# Swap by swap: a minibinder for a DUF669 protein

The target is a bacterial DUF669 domain-containing protein.

Target sequence: MDLEQYGGLEVSQEDEQIAPGKYVMQYLEETEIRNDSGWIGCRMTFQIQGPKHQGRLVSGLFTVANPNSPKSVEIGKTELSALASSCGLTELKNTEQLKGIRFNGVVKINDNGYAELDPAYGKNFSRCEQGESILPKEEVAEPKPIEVDPLDSEEIPF

Starting binder: GDEDDEDDEDGEDDEDYRLYRRKNRRARKLLYKFFDFKKGKITKAELKRDYDNVPPKYRDSPYFYELSNKAKKVLQ

Predicted structure:
Amino acid sequence: MDLEQYGGLEVSQEDEQIAPGKYVMQYLEETEIRNDSGWIGCRMTFQIQGPKHQGRLVSGLFTVANPNSPKSVEIGKTELSALASSCGLTELKNTEQLKGIRFNGVVKINDNGYAELDPAYGKNFSRCEQGESILPKEEVAEPKPIEVDPLDSEEIPF
Amino acid sequence: GDEDDEDDEDGEDDEDYRLYRRKNRRARKLLYKFFDFKKGKITKAELKRDYDNVPPKYRDSPYFYELSNKAKKVLQ
Repeated sequence: MDLEQYGGLEVSQEDEQIAPGKYVMQYLEETEIRNDSGWIGCRMTFQIQGPKHQGRLVSGLFTVANPNSPKSVEIGKTELSALASSCGLTELKNTEQLKGIRFNGVVKINDNGYAELDPAYGKNFSRCEQGESILPKEEVAEPKPIEVDPLDSEEIPF
Repeated sequence: GDEDDEDDEDGEDDEDYRLYRRKNRRARKLLYKFFDFKKGKITKAELKRDYDNVPPKYRDSPYFYELSNKAKKVLQ
């Protein structure tokens, strides 16, 4: 069916900001980043599976090598180890091992107002059930308009 | 002003981890200024000044390294 003949389909954009909290997620891909100091970072992209914001993307950045900061590598490896464990892996040799496996991750809102992964030194990863769709228990028919508390409304000068 | 956040005090005694989080917070803020530059909200000179003024102890952050890579042509 050629949808262009009917004006095409607008891809629905969720304008709602991703709320901070726990979500079922899946690993999608990574970008390796390095600099001249010997630092190597892994920026992983994750897709939210639910219960809300299904399909939205968040990222996390993990240090995997840094000769100038053993602590940053310890943190990054601890977080990646916790991620792998939350996916049921006993060893992470290649990030391809993460694909197709659901896990629980936590999203926070950073100081710039954007959603990002919050690994918290590995504390915010946990196992979730595999093979079942994680959908909201109750359907939301339509988003409600934003209600403004009238006590917080600024008076309009005239 | 700097607001105290209880998340900074939550149960983590590792001072190096707390410093790591502070470095990342500051570097991420600067990375978002790079996006402001791309939107025309700040100039190249303003971005470069903020980048060059990062103290050395705060440059050891994955977000700072990411900024350096993304803005290489602008900051060189």

Every structure and outcome here is a computational prediction, with no lab measurement behind it.

## The binder's first helix

After D16E, the binder is predicted to bind as before. Both side chains rest against the target's K71, and the longer glutamate also forms a salt bridge with it. That adds no apparent benefit, so the parent sequence (the best design so far) is unchanged.

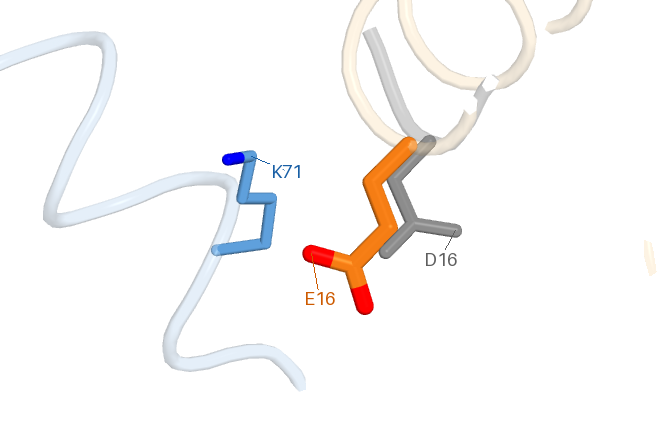
D16E beside the target's K71, with the old side chain in gray, the new one in orange and target residues in blue. These views use one predicted model apiece and draw its polar contacts as dashes; the text counts only contacts that most of the models share.

Computationally, the K29R binder performs comparably to the parent sequence. Lysine only grazes the target's N112, whereas arginine pairs with the target's D111. The binder's R28 meanwhile loses contact with target N110, which may offset the gain. The swap is not kept.

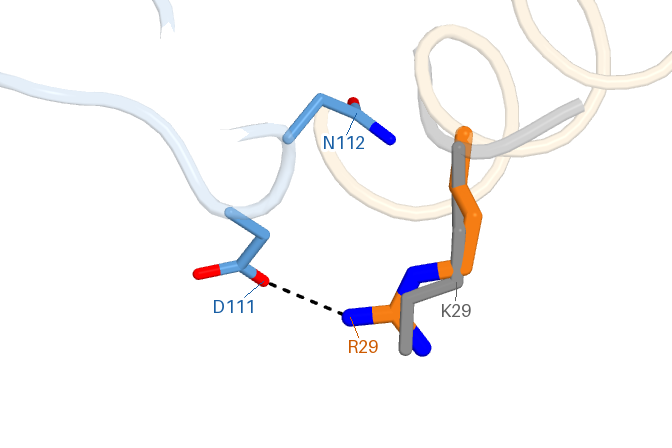
K29R with target residues D111 and N112.

For the Y32F variant, we'd expect weaker binding than the parent's. The tyrosine lies against the target's N112 and Y114, and with phenylalanine the binder has no reliable placement. Only a hydroxyl is removed, suggesting that this partly polar patch prefers a ring with a polar tip.

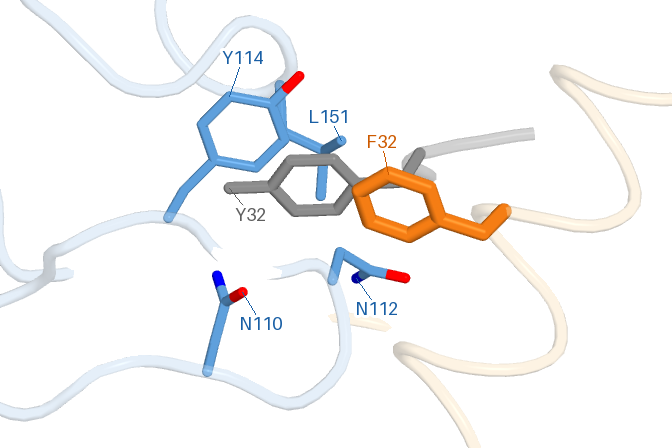
Y32F among target residues N110, N112, Y114 and L151.

Here R25K keeps predicted binding steady. Lysine preserves the salt bridge to the target's D111 but gives up arginine's packing against it, so the charge may be what counts. The parent keeps R25.

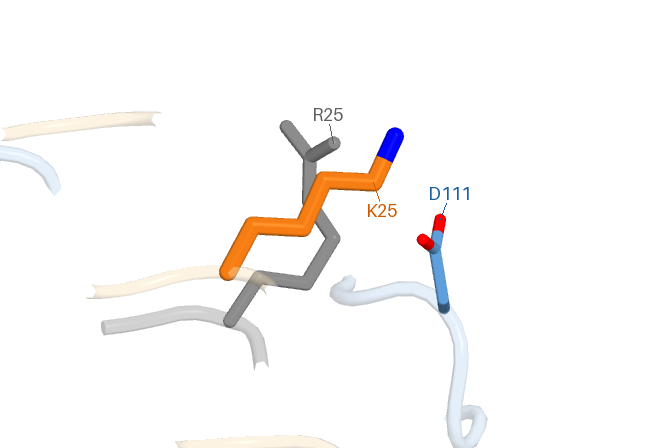
R25K next to the target's D111.

## Around the target's helix and the binder's loop

After E12K/Y20R/Y63W, the binder is predicted to bind more loosely. Its position on the target becomes uncertain. In the parent, E12 pairs with target K123, Y20 sits on target S72 and I75, and Y63, in the third helix, touches target L61. Charge reversal, a lost aromatic ring and extra bulk could each be responsible.

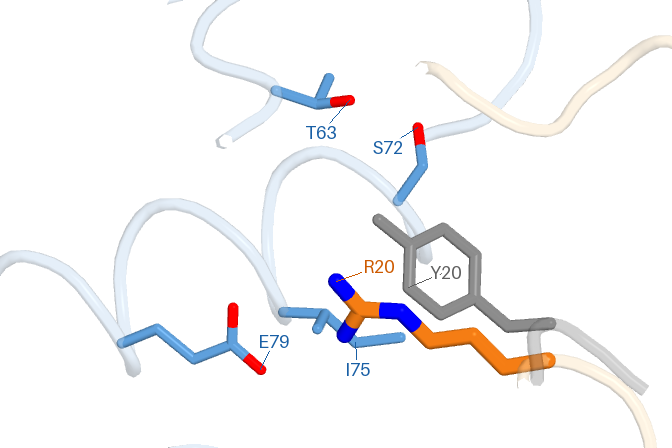
Y20R, overlaid on the earlier pose, with target residues T63, S72, I75 and E79.

The K57S design is computed to bind about as well as the parent sequence. Neither side chain holds a steady target contact from this loop position. The binder's D60 loses its hydrogen bond to target N66 at no evident cost, and the parent stands.

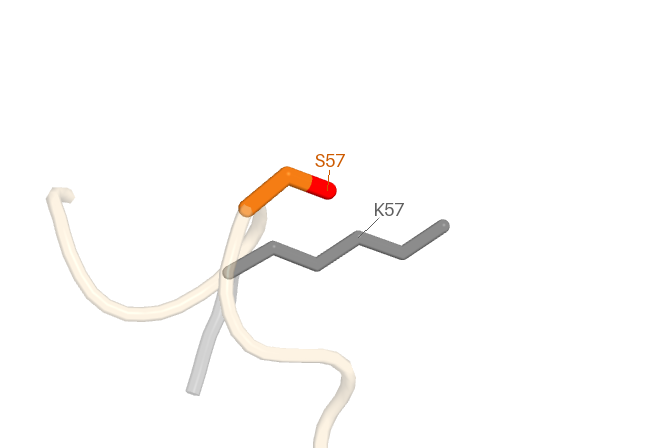
K57S, with no target residue close enough to draw.

## Near the target's C-terminal tail

For the F35Y variant, we'd expect stronger binding than the parent's. This first-helix phenylalanine has no consistent target contact, but tyrosine settles against P150 and L151 in the target's tail. The binder's R28 also picks up target L151 while leaving N110. Aromatic rings pack well on proline and leucine, though the contacts don't show why the hydroxyl helps. F35Y joins the parent sequence.

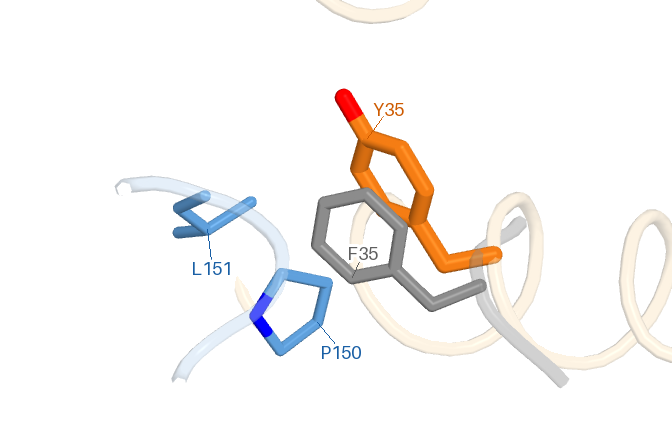
F35Y with target residues P150 and L151.

Here K38H lowers predicted binding. Lysine, also in the first helix, lies against the target's F158. Histidine instead touches target P157 and hydrogen-bonds to its backbone. The long lysine chain on an aromatic ring may be worth more than that new bond, and K38 stays.

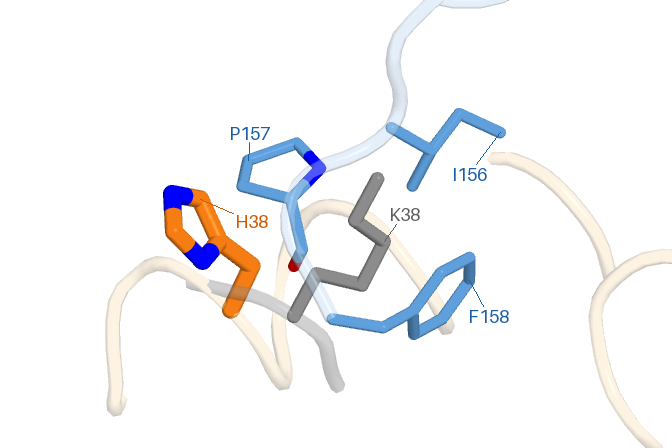
K38H near target residues I156, P157 and F158.

After L31A/D60S/K72L, the binder is expected to bind far more loosely. No dependable binding mode emerges. The swaps trim L31, which touches target L151, shorten D60, which hydrogen-bonds to target S69, and remove the charge that pairs K72 with target D36. This design can't tell us which matters most.

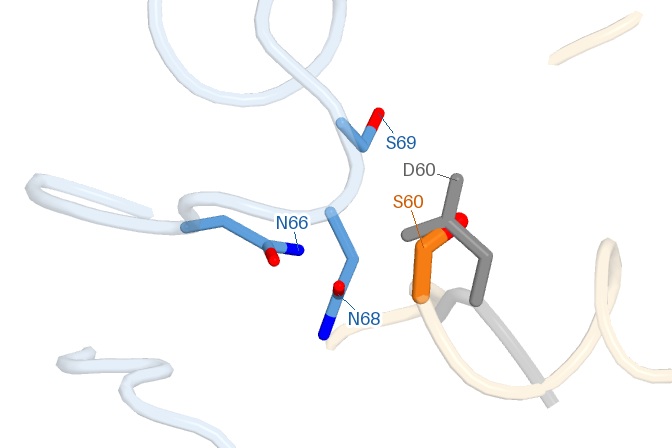
D60S near target residues N66, N68 and S69.

## Across the first and third helices

Computationally, D16E/K70L compares very favorably with the parent sequence. Position 16 still rests on the target's K71, while leucine gives up K70's salt bridge to target E154 and makes no steady contact of its own. The binder shifts: its K29 gains a backbone hydrogen bond with target N112, and its D36 a hydrogen bond to target Y114. Its E12 loses the bridge to target K123, and its Y17 the bond to the backbone of target Y121.

D16E alone was neutral in an earlier background, so K70L or the combination may favor the new seating, but K70L is never tested alone. Both swaps carry forward.

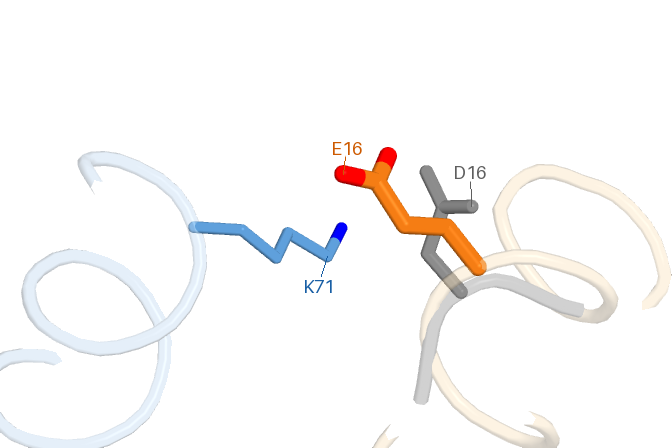
D16E alongside the target's K71.

For the E16D/Y20A variant, we'd expect much weaker binding than the parent's. The binder no longer docks convincingly. Aspartate shortens the side chain touching target K71, and alanine removes the ring covering target S72 and I75. Since earlier parents tolerate D16, the missing ring is the likelier cause, though that isn't isolated.

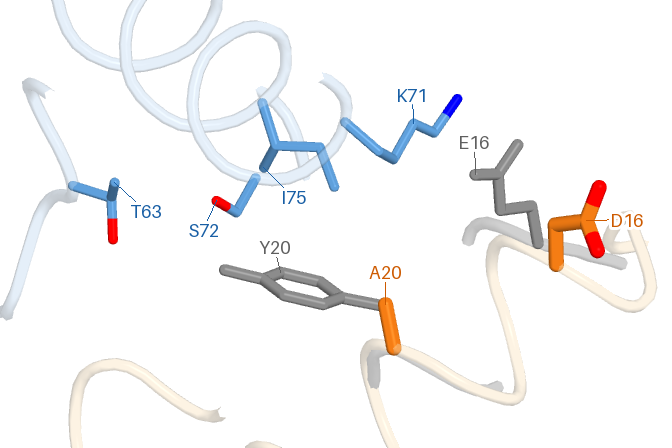
Y20A and E16D, overlaid on the earlier pose, with target residues T63, K71, S72 and I75.

Here K39A/Y63F/E66F sharply lowers predicted binding. The complex has no well-defined arrangement. In the parent, K39 just brushes target Y114, Y63 contacts target L61, and E66 lies on target I33 while pairing with R43. Replacing that acid with a bulky ring looks costly, but the other swaps may contribute.

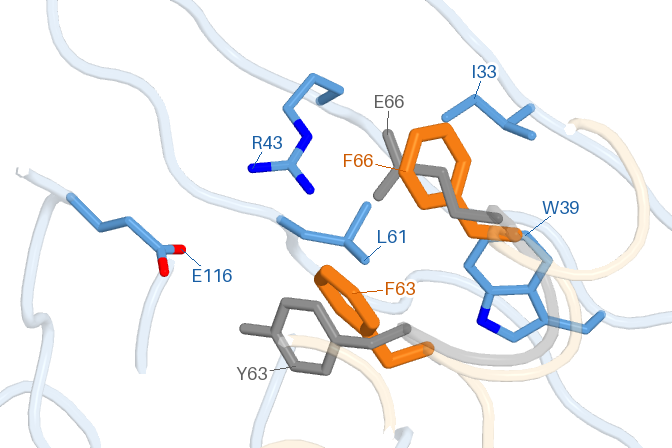
E66F and Y63F, overlaid on the earlier pose, with target residues I33, W39, R43, L61 and E116.

After K29R/L30A/N69D, the binder is predicted to bind tighter. Arginine retains lysine's packing on target D111 and backbone bond with N112, and adds a salt bridge to D111. Position 30 has no steady target contact either way. D69 stays on target I33 but loses asparagine's bond to the backbone of target R34. The binder's Y35 and K39 now also pack against target Y114.

The salt bridge is a tempting explanation, but K29R alone was neutral earlier, so the credit belongs to the set. All three enter the parent sequence.

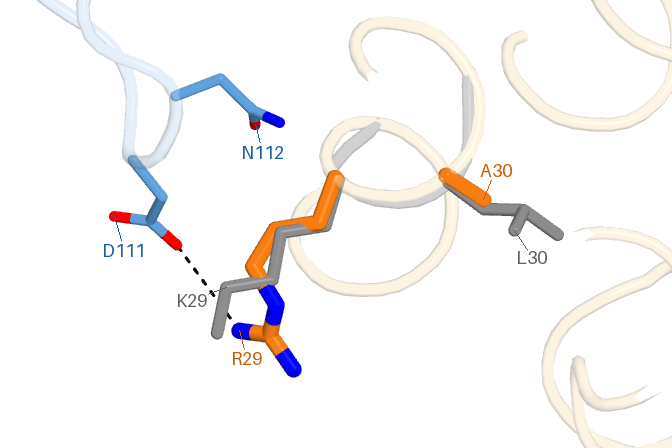
K29R and L30A with target residues D111 and N112.

## The aromatic contacts and the target's strands

E16Q/Y32H is computed to bind far less favorably than the parent sequence. Its orientation is unresolved. Glutamine removes the charge beside target K71. Histidine shortens Y32, which by now contacts target N112, Y114 and E116 and hydrogen-bonds to E116. Together with Y32F, this hints that both tyrosine's reach and its hydroxyl matter, although E16Q may share the blame.

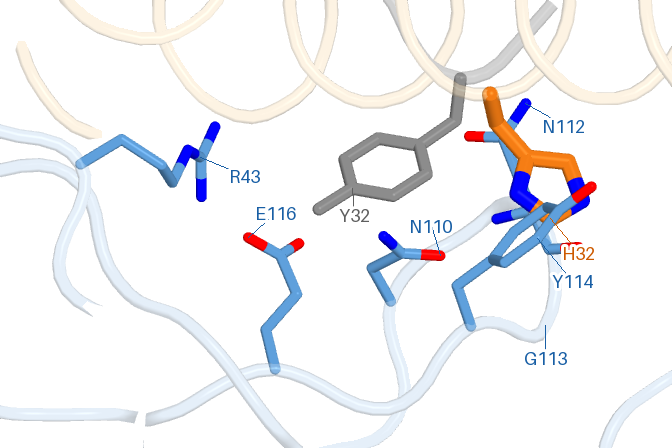
Y32H, overlaid on the earlier pose, with target residues R43, N110, N112, G113, Y114 and E116.

For the K39M/P62K/E66A variant, we'd expect much weaker binding than the parent's. Methionine loses K39's contact with target Y114. Lysine at 62 keeps target L61 and bonds to its backbone, but loses proline's packing on target W39. Alanine at 66 touches that tryptophan instead of target I33 and R43.

The binder moves, and its E16 gains a salt bridge to target K71 and contacts with Y121, while its Y17, Y20 and R29 slip off target I75, S72 and D111, respectively. The new polar contacts apparently can't repay the losses.

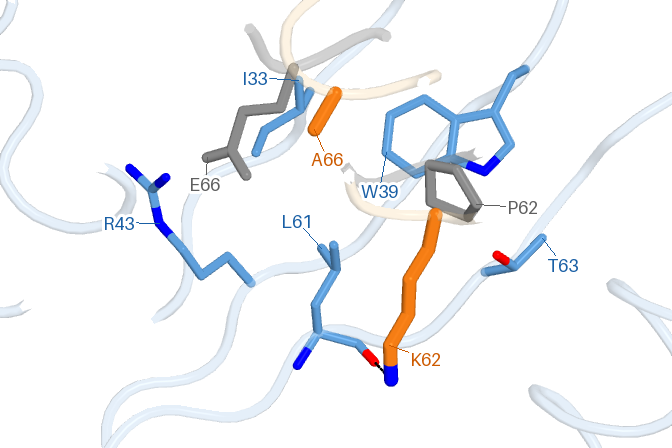
E66A and P62K with target residues I33, W39, R43, L61 and T63.

Here Y17V/Y65K greatly lowers predicted binding. No trustworthy fit is found. The parent's Y17 covers target I75 and Y121, and its Y65 lies against target W39. A short valine and a flexible lysine probably can't replace those broad rings, though their effects aren't separated.

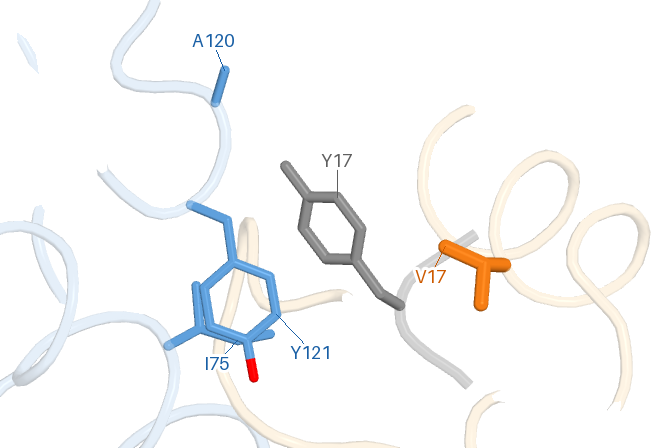
Y17V, overlaid on the earlier pose, with target residues I75, A120 and Y121.

## What this target wants

The best design carries D16E/K29R/L30A/F35Y/N69D/K70L. It has a confidently modelled interface and is predicted to bind far better than the starting binder.

Final binder: GDEDDEDDEDGEDDEEYRLYRRKNRRARRALYKFYDFKKGKITKAELKRDYDNVPPKYRDSPYFYELSDLAKKVLQ

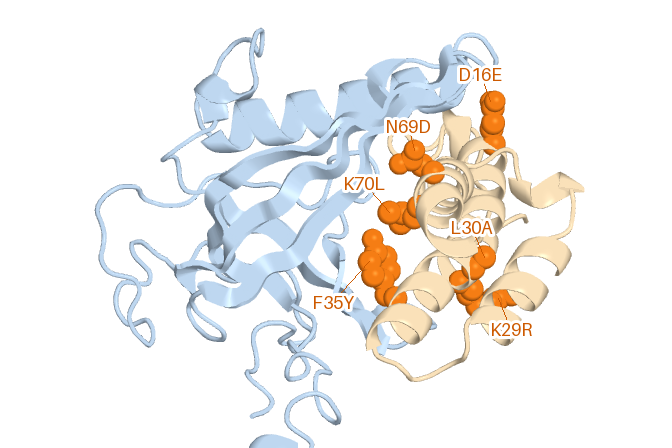
The final complex, with the target in pale blue, the binder in pale orange and side chains changed from the start as orange spheres.

On the binder's first helix, the predictions favor aromatic Y17 and Y20 over target I75, with an acid at 16 beside target K71. Further along, they favor positive side chains at 25 and 29 for target D111, and at 28 for target E116. Around target Y114 they favor the binder's Y32, Y35, D36 and K39, with single swaps supporting tyrosine over phenylalanine at both 32 and 35.

On the third helix, they favor P62, Y63 and Y65 against target W39 and L61, and E66 pairing with target R43. Most of this evidence comes from combined swaps, so individual requirements are less certain.

The predictions argue against shrinking the interface tyrosines, removing the acid at 66 or putting histidine at 38. Avoid judging a swap by its salt bridges alone: the largest predicted gain comes with some lost, as the whole binder settles into a new position.